# Editing a nanobody against a DUF2383 domain protein

The starting design was a nanobody (VHH) modelled against the helices of a DUF2383 domain-containing protein from Bacteroidota. Every statement about binding here rests on a prediction, with structures and outcomes alike computed rather than measured.

Target sequence: MKYTKEVSEKLNDLLTKNYDAEAGYKLAKDKVNSSRIKDFFTDQAQERYNFGHELKEEIRNYGESPDKGTSLKGDAHRTWMKFKSAFSTNNEEAILEEAIRGEKTALEEYNSIISETALPPSTKNMLTSHRNTILNSLSRVTAMEEIA

Starting nanobody: EVQLVESGGGVVQPGGSLRLSCAASGFTLSDYVSYWYRQAAGIERELIAYISKDGSTLYVDSVKGRFTISRDNSENTMYLQMNSLRAEDTGLYYCARDLTPEEERQRRRGRGFHWGQGTLVTVSS

Predicted starting complex, target first:
């Protein structure tokens, strides 16, 4: 019971951050003109939504409640993608730089939980898969900024 | 002055090995997440490997099992051991570290990273 609650709290932290990332990417896609960048942001929003769904189901499998995931539907501004000034300028370079920053932060957060937490194998595999996807996303967004 | 200096590039035949070095000065390398990127001619820079502050490593699929990133904190140097090299590994190899929030606010060059100058790896028969 205590162990499952401790793990679930860490998964809830990731859940909140993934839904913040989803919301950020959804906002960002509407602020860029390049169809290539728009498609990338659409894909990332979907990936982060899928991560949130997987985290929620894992928390429920522990017999715990996904506490923070339910608040994401009404929340517009989160730390991960708080770059209101970048959106106001409609500056694609600034928006891509904020995405790079967000992906770096996400990698660090996943690494911390994977390395510091005694996780069941199924949970560790899921988080490792999320982390690998985020690494690929960082590579792709860096490449897009190089063109811009 | 923050500097990253890559070395160890050269010409090697397919199947060969090289070890790249990234010597850091002006900061402690283990305080930062660090990266290896590469860039082939006419192509965008590609992330290939990552080492976290605690030493955890990640690799993109194209180099998994062939490349190993490591760090020697006593030498303040990061390494990339490249084995089983292929023609598609040809390119300019850069090391990079994250910017601090303060550096990011003050700097536009590097696009979110401190970059080294690069070292050229050519894999040719």
């Amino acid at each position: 019971m205590k162990y499952t609650k401790e793990v679930s709290e860490k998964l809830n932290d990731l859940l909140t951050k993934n839904y913040d990332a989803e919301a950020g990417y959804k906002l960002a896609k509407d602020k860029v003109n390049s169809s290539r960048i728009k498609d990338f942001f659409t894909d990332q929003a979907q990936e982060r939504y899928n991560f949130g769904h997987e985290l929620k189901e894992e928390i429920r499998n522990y017999g715990e409640s996904p506490d923070k995931g339910t608040s994401l539907k009404g929340d517009a501004h989160r730390t991960w993608m708080k770059f209101k000034s970048a959106f106001s300028t409609n500056n694609e370079e600034a928006i891509l730089e904020e995405a790079i920053r967000g992906e770096k932060t996400a990698l660090e957060e996943y690494n911390s939980i994977i390395s510091e937490t005694a996780l069941p194998p199924s949970t560790k595999n899921m988080l490792t898969s999320h982390r690998n996807t985020i690494l690929n996303s960082l590579s792709r967004v860096t490449a897009m900024e190089e063109i811009a | 002055e923050v500097q990253l200096v890559e070395s160890g590039g050269g010409v090697v035949q397919p199947g060969g090995s090289l070890r790249l070095s990234c010597a850091a000065s002006g900061f402690t390398l283990s305080d930062y997440v660090s990266y290896w990127y590469r860039q082939a001619a006419g192509i965008e820079r590609e992330l290939i490997a990552y080492i976290s502050k605690d030493g955890s490593t990640l690799y993109v699929d194209s180099v998994k099992g062939r490349f190993t990133i490591s760090r020697d904190n006593s030498e303040n140097t990061m390494y990339l051991q490249m084995n089983s090299l292929r023609a598609e590994d040809t390119g300019l190899y850069y090391c990079a570290r994250d910017l601090t929030p303060e550096e990011e606010r003050q700097r536009r060059r590097g696009r979110g990273f401190h970059w080294g100058q690069g070292t050229l790896v050519t894999v040719s028969s």

Residues are numbered sequentially along each chain, without an antibody numbering scheme.

The nanobody used its framework as well as its CDR loops. In the framework, Leu47 lay against target Leu135, Leu138 and Ser139, Tyr37 hydrogen-bonded to target Thr142, and Glu44 and Arg45 formed salt bridges with target Arg36 and Glu146, respectively. In CDR1, Val33 touched target Glu108 and Tyr35 touched target Leu138. CDR2 placed Tyr50 against target Leu107, Asn111 and Leu135, and Leu58 against target Arg131 and Leu135. In CDR3, Asp98, Gly112 and Phe113 gathered around target Lys104, while Arg111 paired with target Glu93.

Each variant was made from, and compared with, the best design so far, called the template.

## Leu58Ile and Phe113Tyr

With Leu58Ile in CDR2 and Phe113Tyr in CDR3, predicted affinity rose sharply. Ile58 kept the leucine's contacts with target Arg131 and Leu135. Tyr113 still rested on target Lys104, but also reached target Thr142 and hydrogen-bonded to it, while binder Tyr50 lost its packing against target Asn111. The added hydroxyl offered a plausible explanation, although the edits were not separated. This variant became the template.

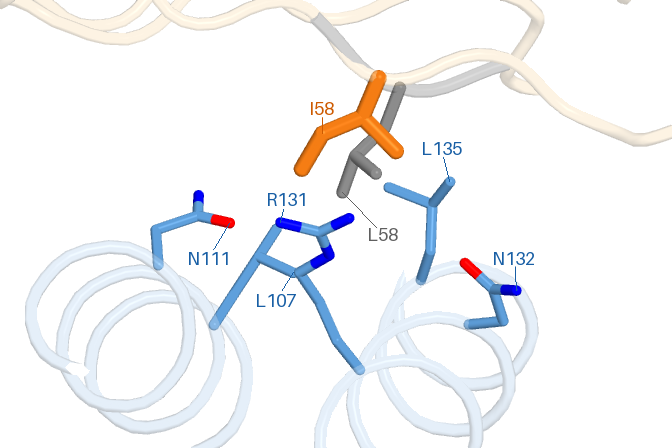
Leu58Ile near target Asn111, Arg131 and Leu135, with the old side chain in gray, the new one in orange and target residues in blue. Only one of the repeated predictions is pictured each time, with dashes for its possible hydrogen bonds; some don't hold up in repeat predictions, and the text doesn't count them.

## Tyr113Leu

Tyr113Leu made the modelled interaction much weaker. The tyrosine had spanned target Lys104 and Thr142, whereas the leucine variant could not be placed reliably on the target. Leucine is hydrophobic but has neither a flat ring nor a hydroxyl, suggesting that this position needed more than a greasy side chain. The template kept Tyr113.

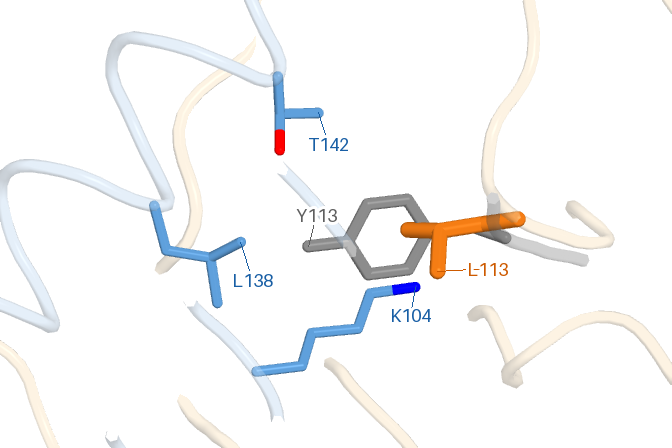
Tyr113Leu beside target Lys104, Leu138 and Thr142.

## Ser56Thr

Predicted affinity was higher after Ser56Thr in CDR2. Neither serine nor threonine made a consistent contact with the target, so direct contacts did not explain the gain. Threonine keeps the hydroxyl and adds a methyl branch close to the backbone, which may have steadied the loop. The edit was carried forward.

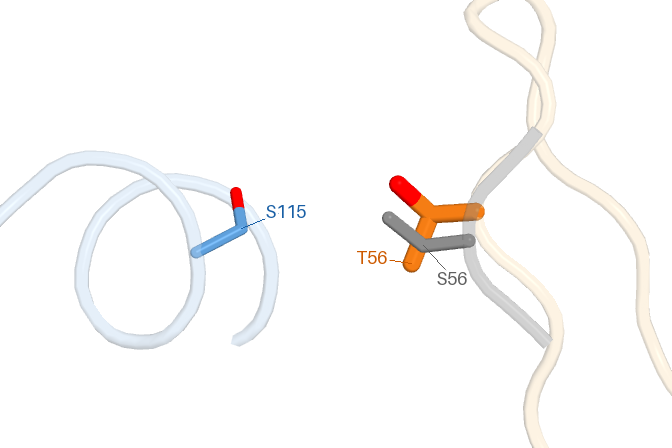
Ser56Thr, shown with target Ser115.

## Ile58Ala

Ile58Ala lowered predicted affinity. In this template the isoleucine touched target Asn111, Arg131 and Leu135, but alanine reached only Arg131. Elsewhere, binder Val33, Glu44 and Arg45 gained contacts, while binder Arg111 lost its salt bridge to target Glu93 and binder Tyr113 and Trp115 came away from target Thr142. A methyl group was probably too small to cover the hydrophobic surface of target Leu135. Ile58 stayed.

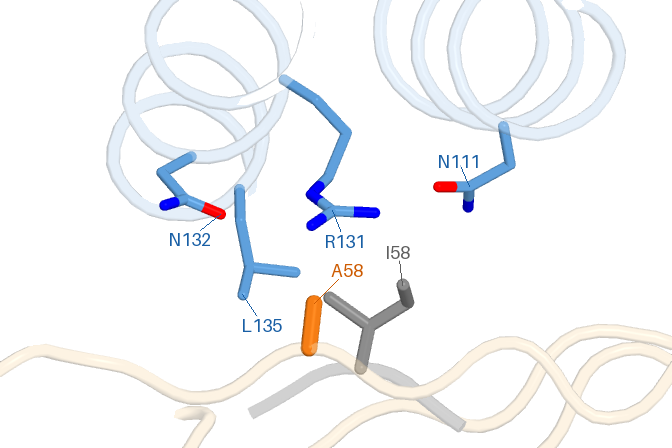
Ile58Ala with target Asn111, Arg131, Asn132 and Leu135.

## Ile58Gln and Tyr113Gln

When Ile58Gln and Tyr113Gln were combined, predicted affinity fell steeply. Gln58 hydrogen-bonded to target Arg131 but gave up target Asn111 and Leu135, and Gln113 held neither target Lys104 nor Thr142. The nanobody shifted, gaining contacts that included a hydrogen bond from its Asp54 to target Ser115, but losing the Tyr37 hydrogen bond to target Thr142 and the Glu44 salt bridge to target Arg36. The new polar contacts apparently could not replace the lost packing, though each edit's share was unknown. Neither was kept.

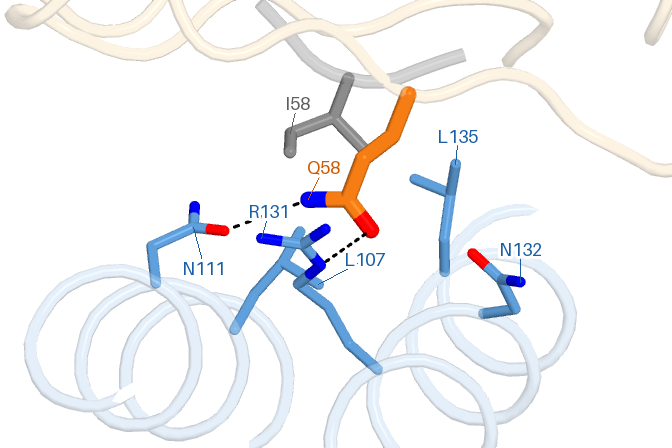
Ile58Gln near target Leu107, Asn111, Arg131 and Leu135.

## Ser52Gly and Gly112Leu

The modelled interaction got stronger with Ser52Gly in CDR2 and Gly112Leu in CDR3. Ser52 had only grazed target Glu108, and glycine made no lasting contact. Leu112 preserved the backbone hydrogen bond to target Lys104 and laid its new side chain against target Glu97 and Ile100. Among other adjustments, binder Thr56 replaced Ile58 against target Asn111, and binder Glu44 touched target Ile147.

Covering the nonpolar side chain of target Ile100 was a likely benefit, but a contribution from the more flexible Gly52 could not be excluded. Both edits entered the template.

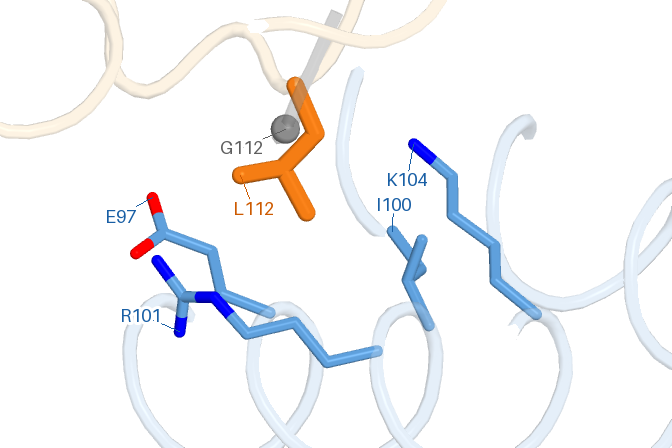
Gly112Leu beside target Glu97, Ile100, Arg101 and Lys104.

## Thr56Phe

Thr56Phe gave a much lower predicted affinity. Threonine had rested against target Asn111, whereas phenylalanine lay on target Arg131 instead. Since serine and threonine had both been accommodated, this part of CDR2 seemed better suited to a small polar residue than to a bulky hydrophobic ring. The template retained Thr56.

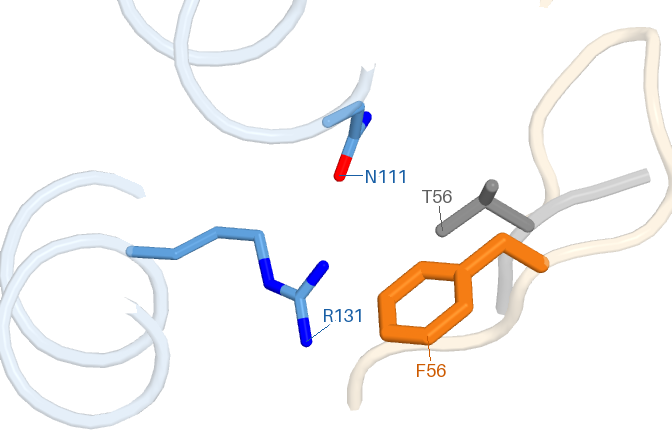
Thr56Phe with target Asn111 and Arg131.

## Tyr50Phe and Arg107Trp

Pairing Tyr50Phe in CDR2 with Arg107Trp in CDR3 greatly weakened the modelled interaction. Tyr50 had packed against target Leu107 and Leu135 and hydrogen-bonded to target Asn111, while binder Arg107 had no regular partner on the target. No dependable binding position emerged for the variant. Removing the hydroxyl may have mattered, but the large tryptophan could also have disturbed CDR3. Both edits were dropped.

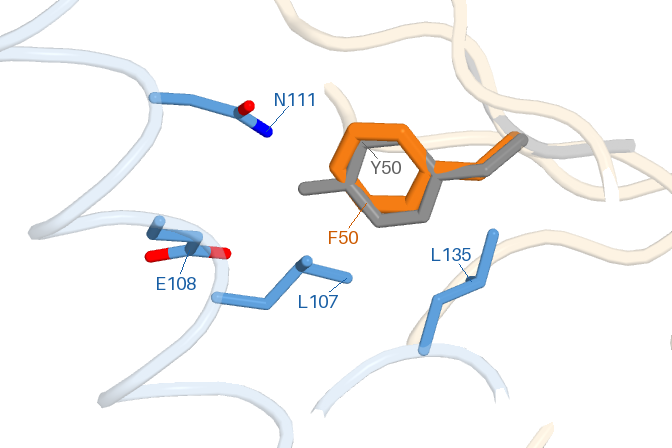
Tyr50Phe near target Leu107, Glu108, Asn111 and Leu135.

## Tyr113Trp

Predicted affinity fell with Tyr113Trp. Tryptophan maintained the packing against target Lys104 and Thr142 and extended to target Ile100, but the hydrogen bond to Thr142 disappeared. The loss was milder than with leucine, consistent with an aromatic ring doing part of the work and the tyrosine hydroxyl adding to it. Tyr113 remained in the template.

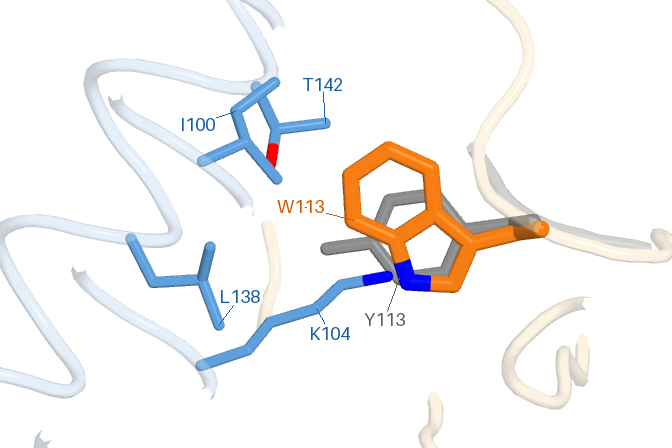
Tyr113Trp among target Ile100, Lys104, Leu138 and Thr142.

## Asp98Tyr

After Asp98Tyr in CDR3, the modelled interaction was far weaker. Aspartate had formed a salt bridge with target Lys104, despite lying near the like charge of target Glu108. The variant's placement was too uncertain to read contacts from. Any relief from repulsion was presumably outweighed by losing the charge pair, by crowding from the ring, or by both. Asp98 was retained.

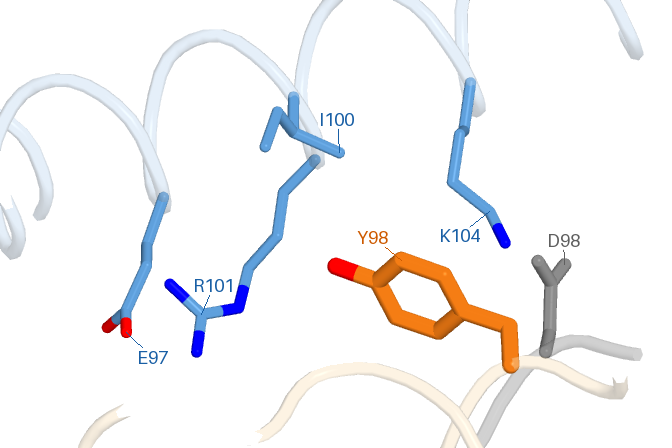
Asp98Tyr with target Glu97, Ile100, Arg101 and Lys104.

## Ile58Thr and Tyr59Phe

The neighbouring CDR2 edits Ile58Thr and Tyr59Phe brought a large fall in predicted affinity. Thr58 still touched target Arg131 and Leu135 and added hydrogen bonds to target Asn111 and Arg131. Phe59, like the tyrosine before it, only brushed the target. Binder Val60 gained contact with target Leu135, but binder Tyr50 lost both its packing there and its hydrogen bond to target Asn111. Threonine may have competed with Tyr50 for that asparagine, although an effect of Phe59 remained possible. The template was unchanged.

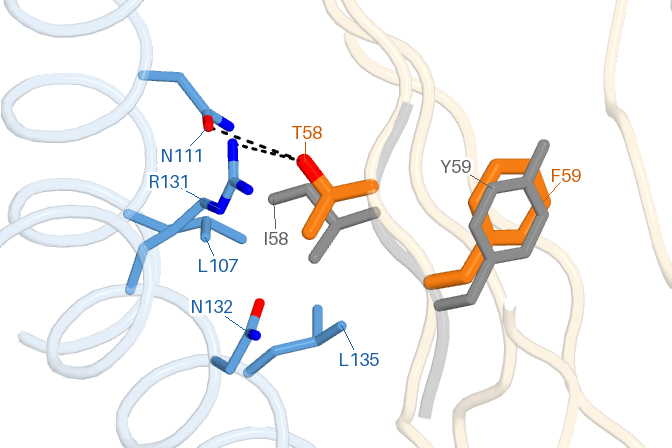
Ile58Thr and Tyr59Phe near target Asn111, Arg131, Asn132 and Leu135.

## Tyr50Ser and Thr56Trp

Predicted affinity was much lower for the variant carrying Tyr50Ser and Thr56Trp. Both original CDR2 residues had met target Asn111, and Tyr50 had also covered target Leu107 and Leu135. The variant had no well-defined position on the target. Serine was probably too short to replace the ring, and tryptophan added bulk where phenylalanine had already fared poorly, so either edit could have been responsible. Neither was carried forward.

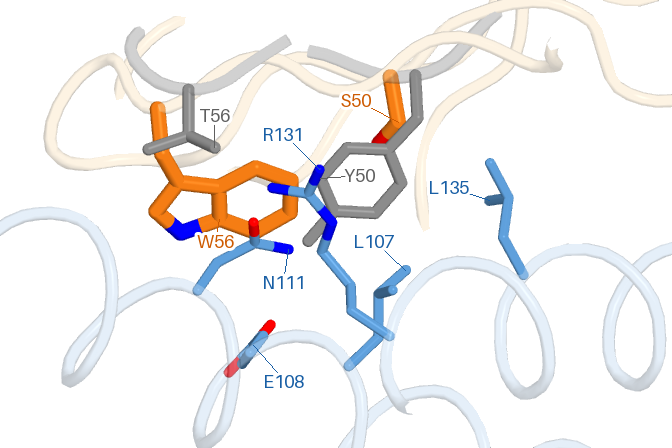
Tyr50Ser and Thr56Trp with target Leu107, Asn111, Arg131 and Leu135.

## Arg107Lys

Arg107Lys left predicted affinity about the same. Neither side chain at this CDR3 position engaged the target consistently, and the exchange preserved a long, positively charged residue, so there was probably little to gain or lose. The template kept Arg107.

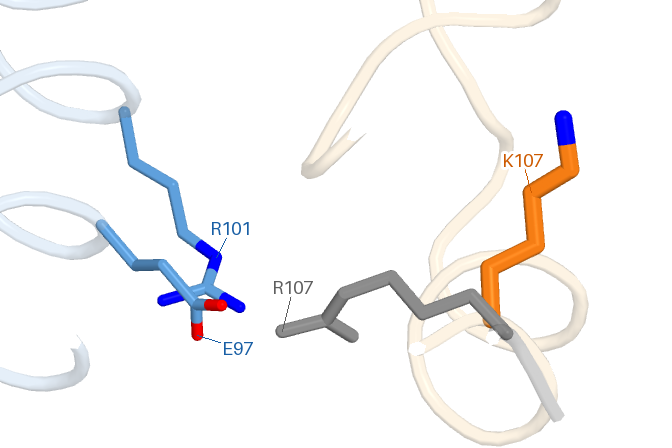
Arg107Lys, shown with target Glu97 and Arg101.

## Gly110Arg and Tyr113Arg

With Gly110Arg and Tyr113Arg in CDR3, the modelled interaction became much weaker. Gly110 had skimmed target Glu93, Glu97 and Glu145, yet Arg110 found no stable partner among these acids. Arg113 lost the tyrosine's packing and hydrogen bond and put a positive charge beside target Lys104. Binder Leu112 also lost its backbone hydrogen bond to that lysine. Repulsion and the missing ring were plausible causes, though neither edit was tested alone. Both were discarded.

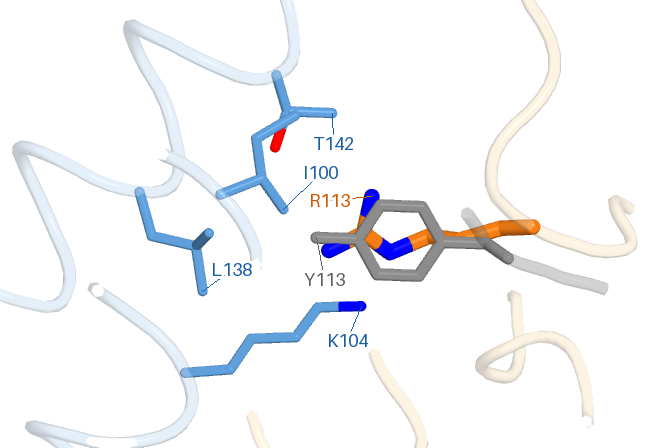
Tyr113Arg beside target Ile100, Lys104, Leu138 and Thr142.

## Glu104Arg and Tyr113Phe

Glu104Arg together with Tyr113Phe lowered predicted affinity greatly. In the template, binder Glu104 in CDR3 formed a salt bridge with target Arg101, and the edit left two positive charges close together instead. Phe113 still lay against target Lys104 and Thr142 but had no hydroxyl for the hydrogen bond. Each edit thus removed a polar interaction, and the cost could not be divided between them. The template stayed as it was.

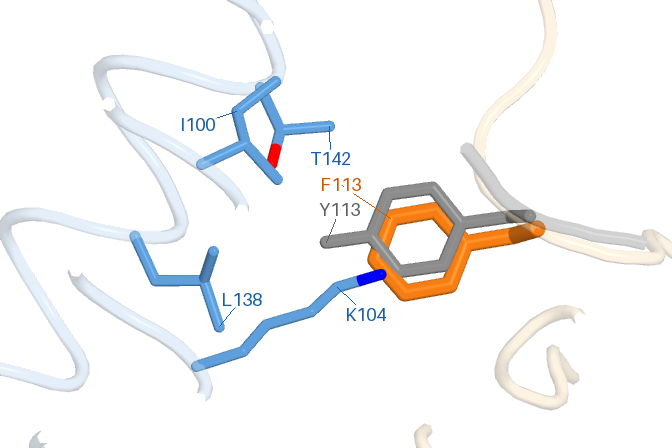
Tyr113Phe with target Ile100, Lys104, Leu138 and Thr142.

## Ile58Trp

Predicted affinity fell sharply with Ile58Trp. Tryptophan stayed on target Leu135 but exchanged target Arg131 for Asn132. Nearby, binder Leu47 lost contact with target Leu138, and binder Thr56 with target Asn111. Taken with the alanine result, this suggested a site of limited size, which a methyl group underfilled and an indole ring crowded. Ile58 was kept.

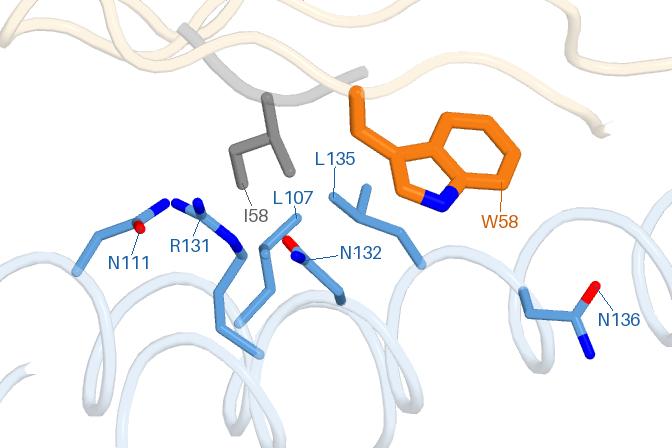
Ile58Trp near target Asn111, Arg131, Asn132 and Leu135.

## Glu104Gln and Arg109Lys

The modelled interaction was essentially unchanged by the CDR3 edits Glu104Gln and Arg109Lys. Binder Gln104 replaced the salt bridge to target Arg101 with a hydrogen bond, while Lys109 lost only the arginine's marginal contact with target Glu93. A neutral polar partner therefore appeared sufficient for target Arg101, unless the edits offset each other. Neither was adopted.

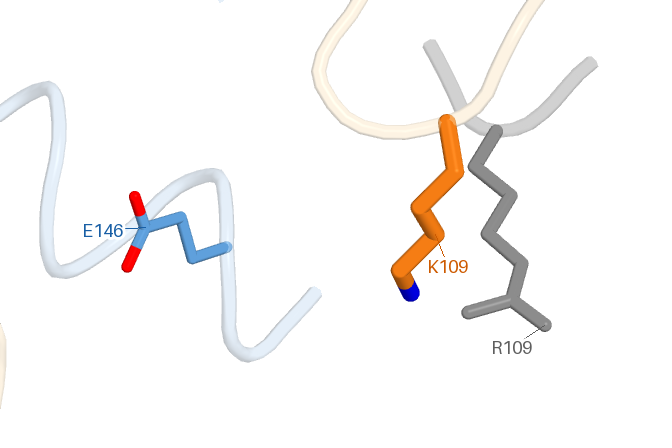
Arg109Lys, shown with target Glu146.

## Tyr50Lys

Tyr50Lys made predicted affinity far lower. The tyrosine had joined target Leu107, Leu135 and Asn111, and with lysine the nanobody could not be positioned with any certainty. A flexible, charged side chain was probably a poor match for the leucines. This single edit supported the importance of Tyr50, which the paired phenylalanine and serine variants had only suggested. The template kept its tyrosine.

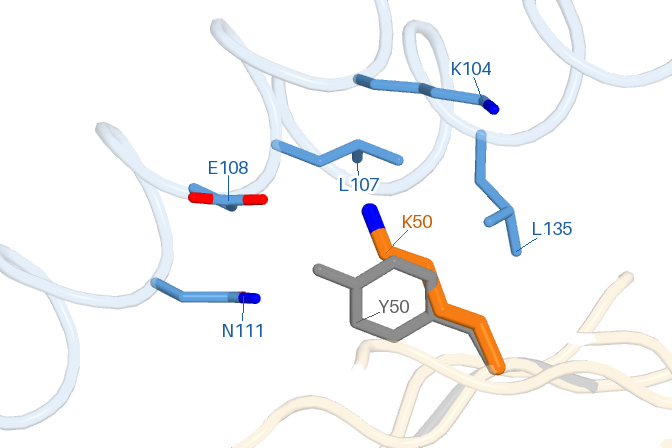
Tyr50Lys, with the variant laid onto the earlier design's pose, near target Leu107, Glu108, Asn111 and Leu135.

## The resulting design and the target's preferences

The best design overall carried Ser52Gly, Ser56Thr, Leu58Ile, Gly112Leu and Phe113Tyr. Its predicted affinity was much higher than that of the starting design, and its interface was modelled with confidence.

Final nanobody: EVQLVESGGGVVQPGGSLRLSCAASGFTLSDYVSYWYRQAAGIERELIAYIGKDGTTIYVDSVKGRFTISRDNSENTMYLQMNSLRAEDTGLYYCARDLTPEEERQRRRGRLYHWGQGTLVTVSS

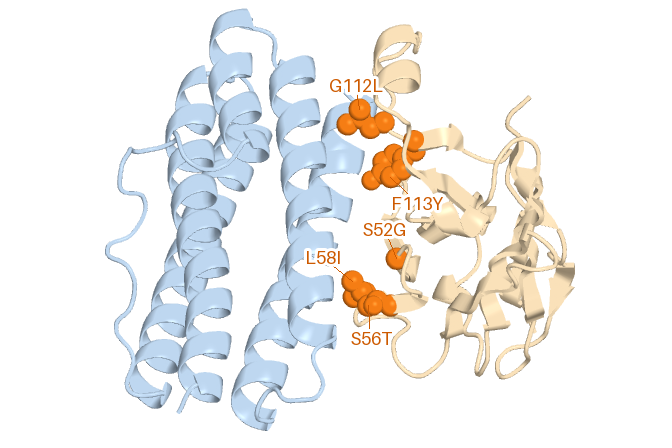
The whole final complex, with the target in pale blue, the binder in pale orange and side chains that differ from the start as orange spheres.

The predictions favored a binder that covered the target's nonpolar patches while meeting the polar groups beside them. In CDR2, that meant Tyr50 across target Leu107 and Leu135 with a hydrogen bond to Asn111, a mid-sized hydrophobic residue such as isoleucine at binder position 58, and threonine at position 56. Framework Tyr37, Glu44 and Leu47 and CDR1 Val33 also lay in the final interface, but were never varied.

In CDR3, the predictions favored surrounding target Lys104 with the negative charge of Asp98, the backbone of residue 112 and the ring of Tyr113, which also hydrogen-bonded to target Thr142. Binder Leu112, introduced together with Gly52, extended this patch to target Ile100. Glutamate or glutamine at binder position 104 appeared to suit target Arg101.

The changes to avoid, by these predictions, were replacing binder Tyr50 or Tyr113, putting large rings at binder positions 56, 58 or 98, and shrinking Ile58 to alanine. On the less certain evidence of paired edits, the same held for polar residues at binder position 58 and positive charges facing target Arg101 or Lys104.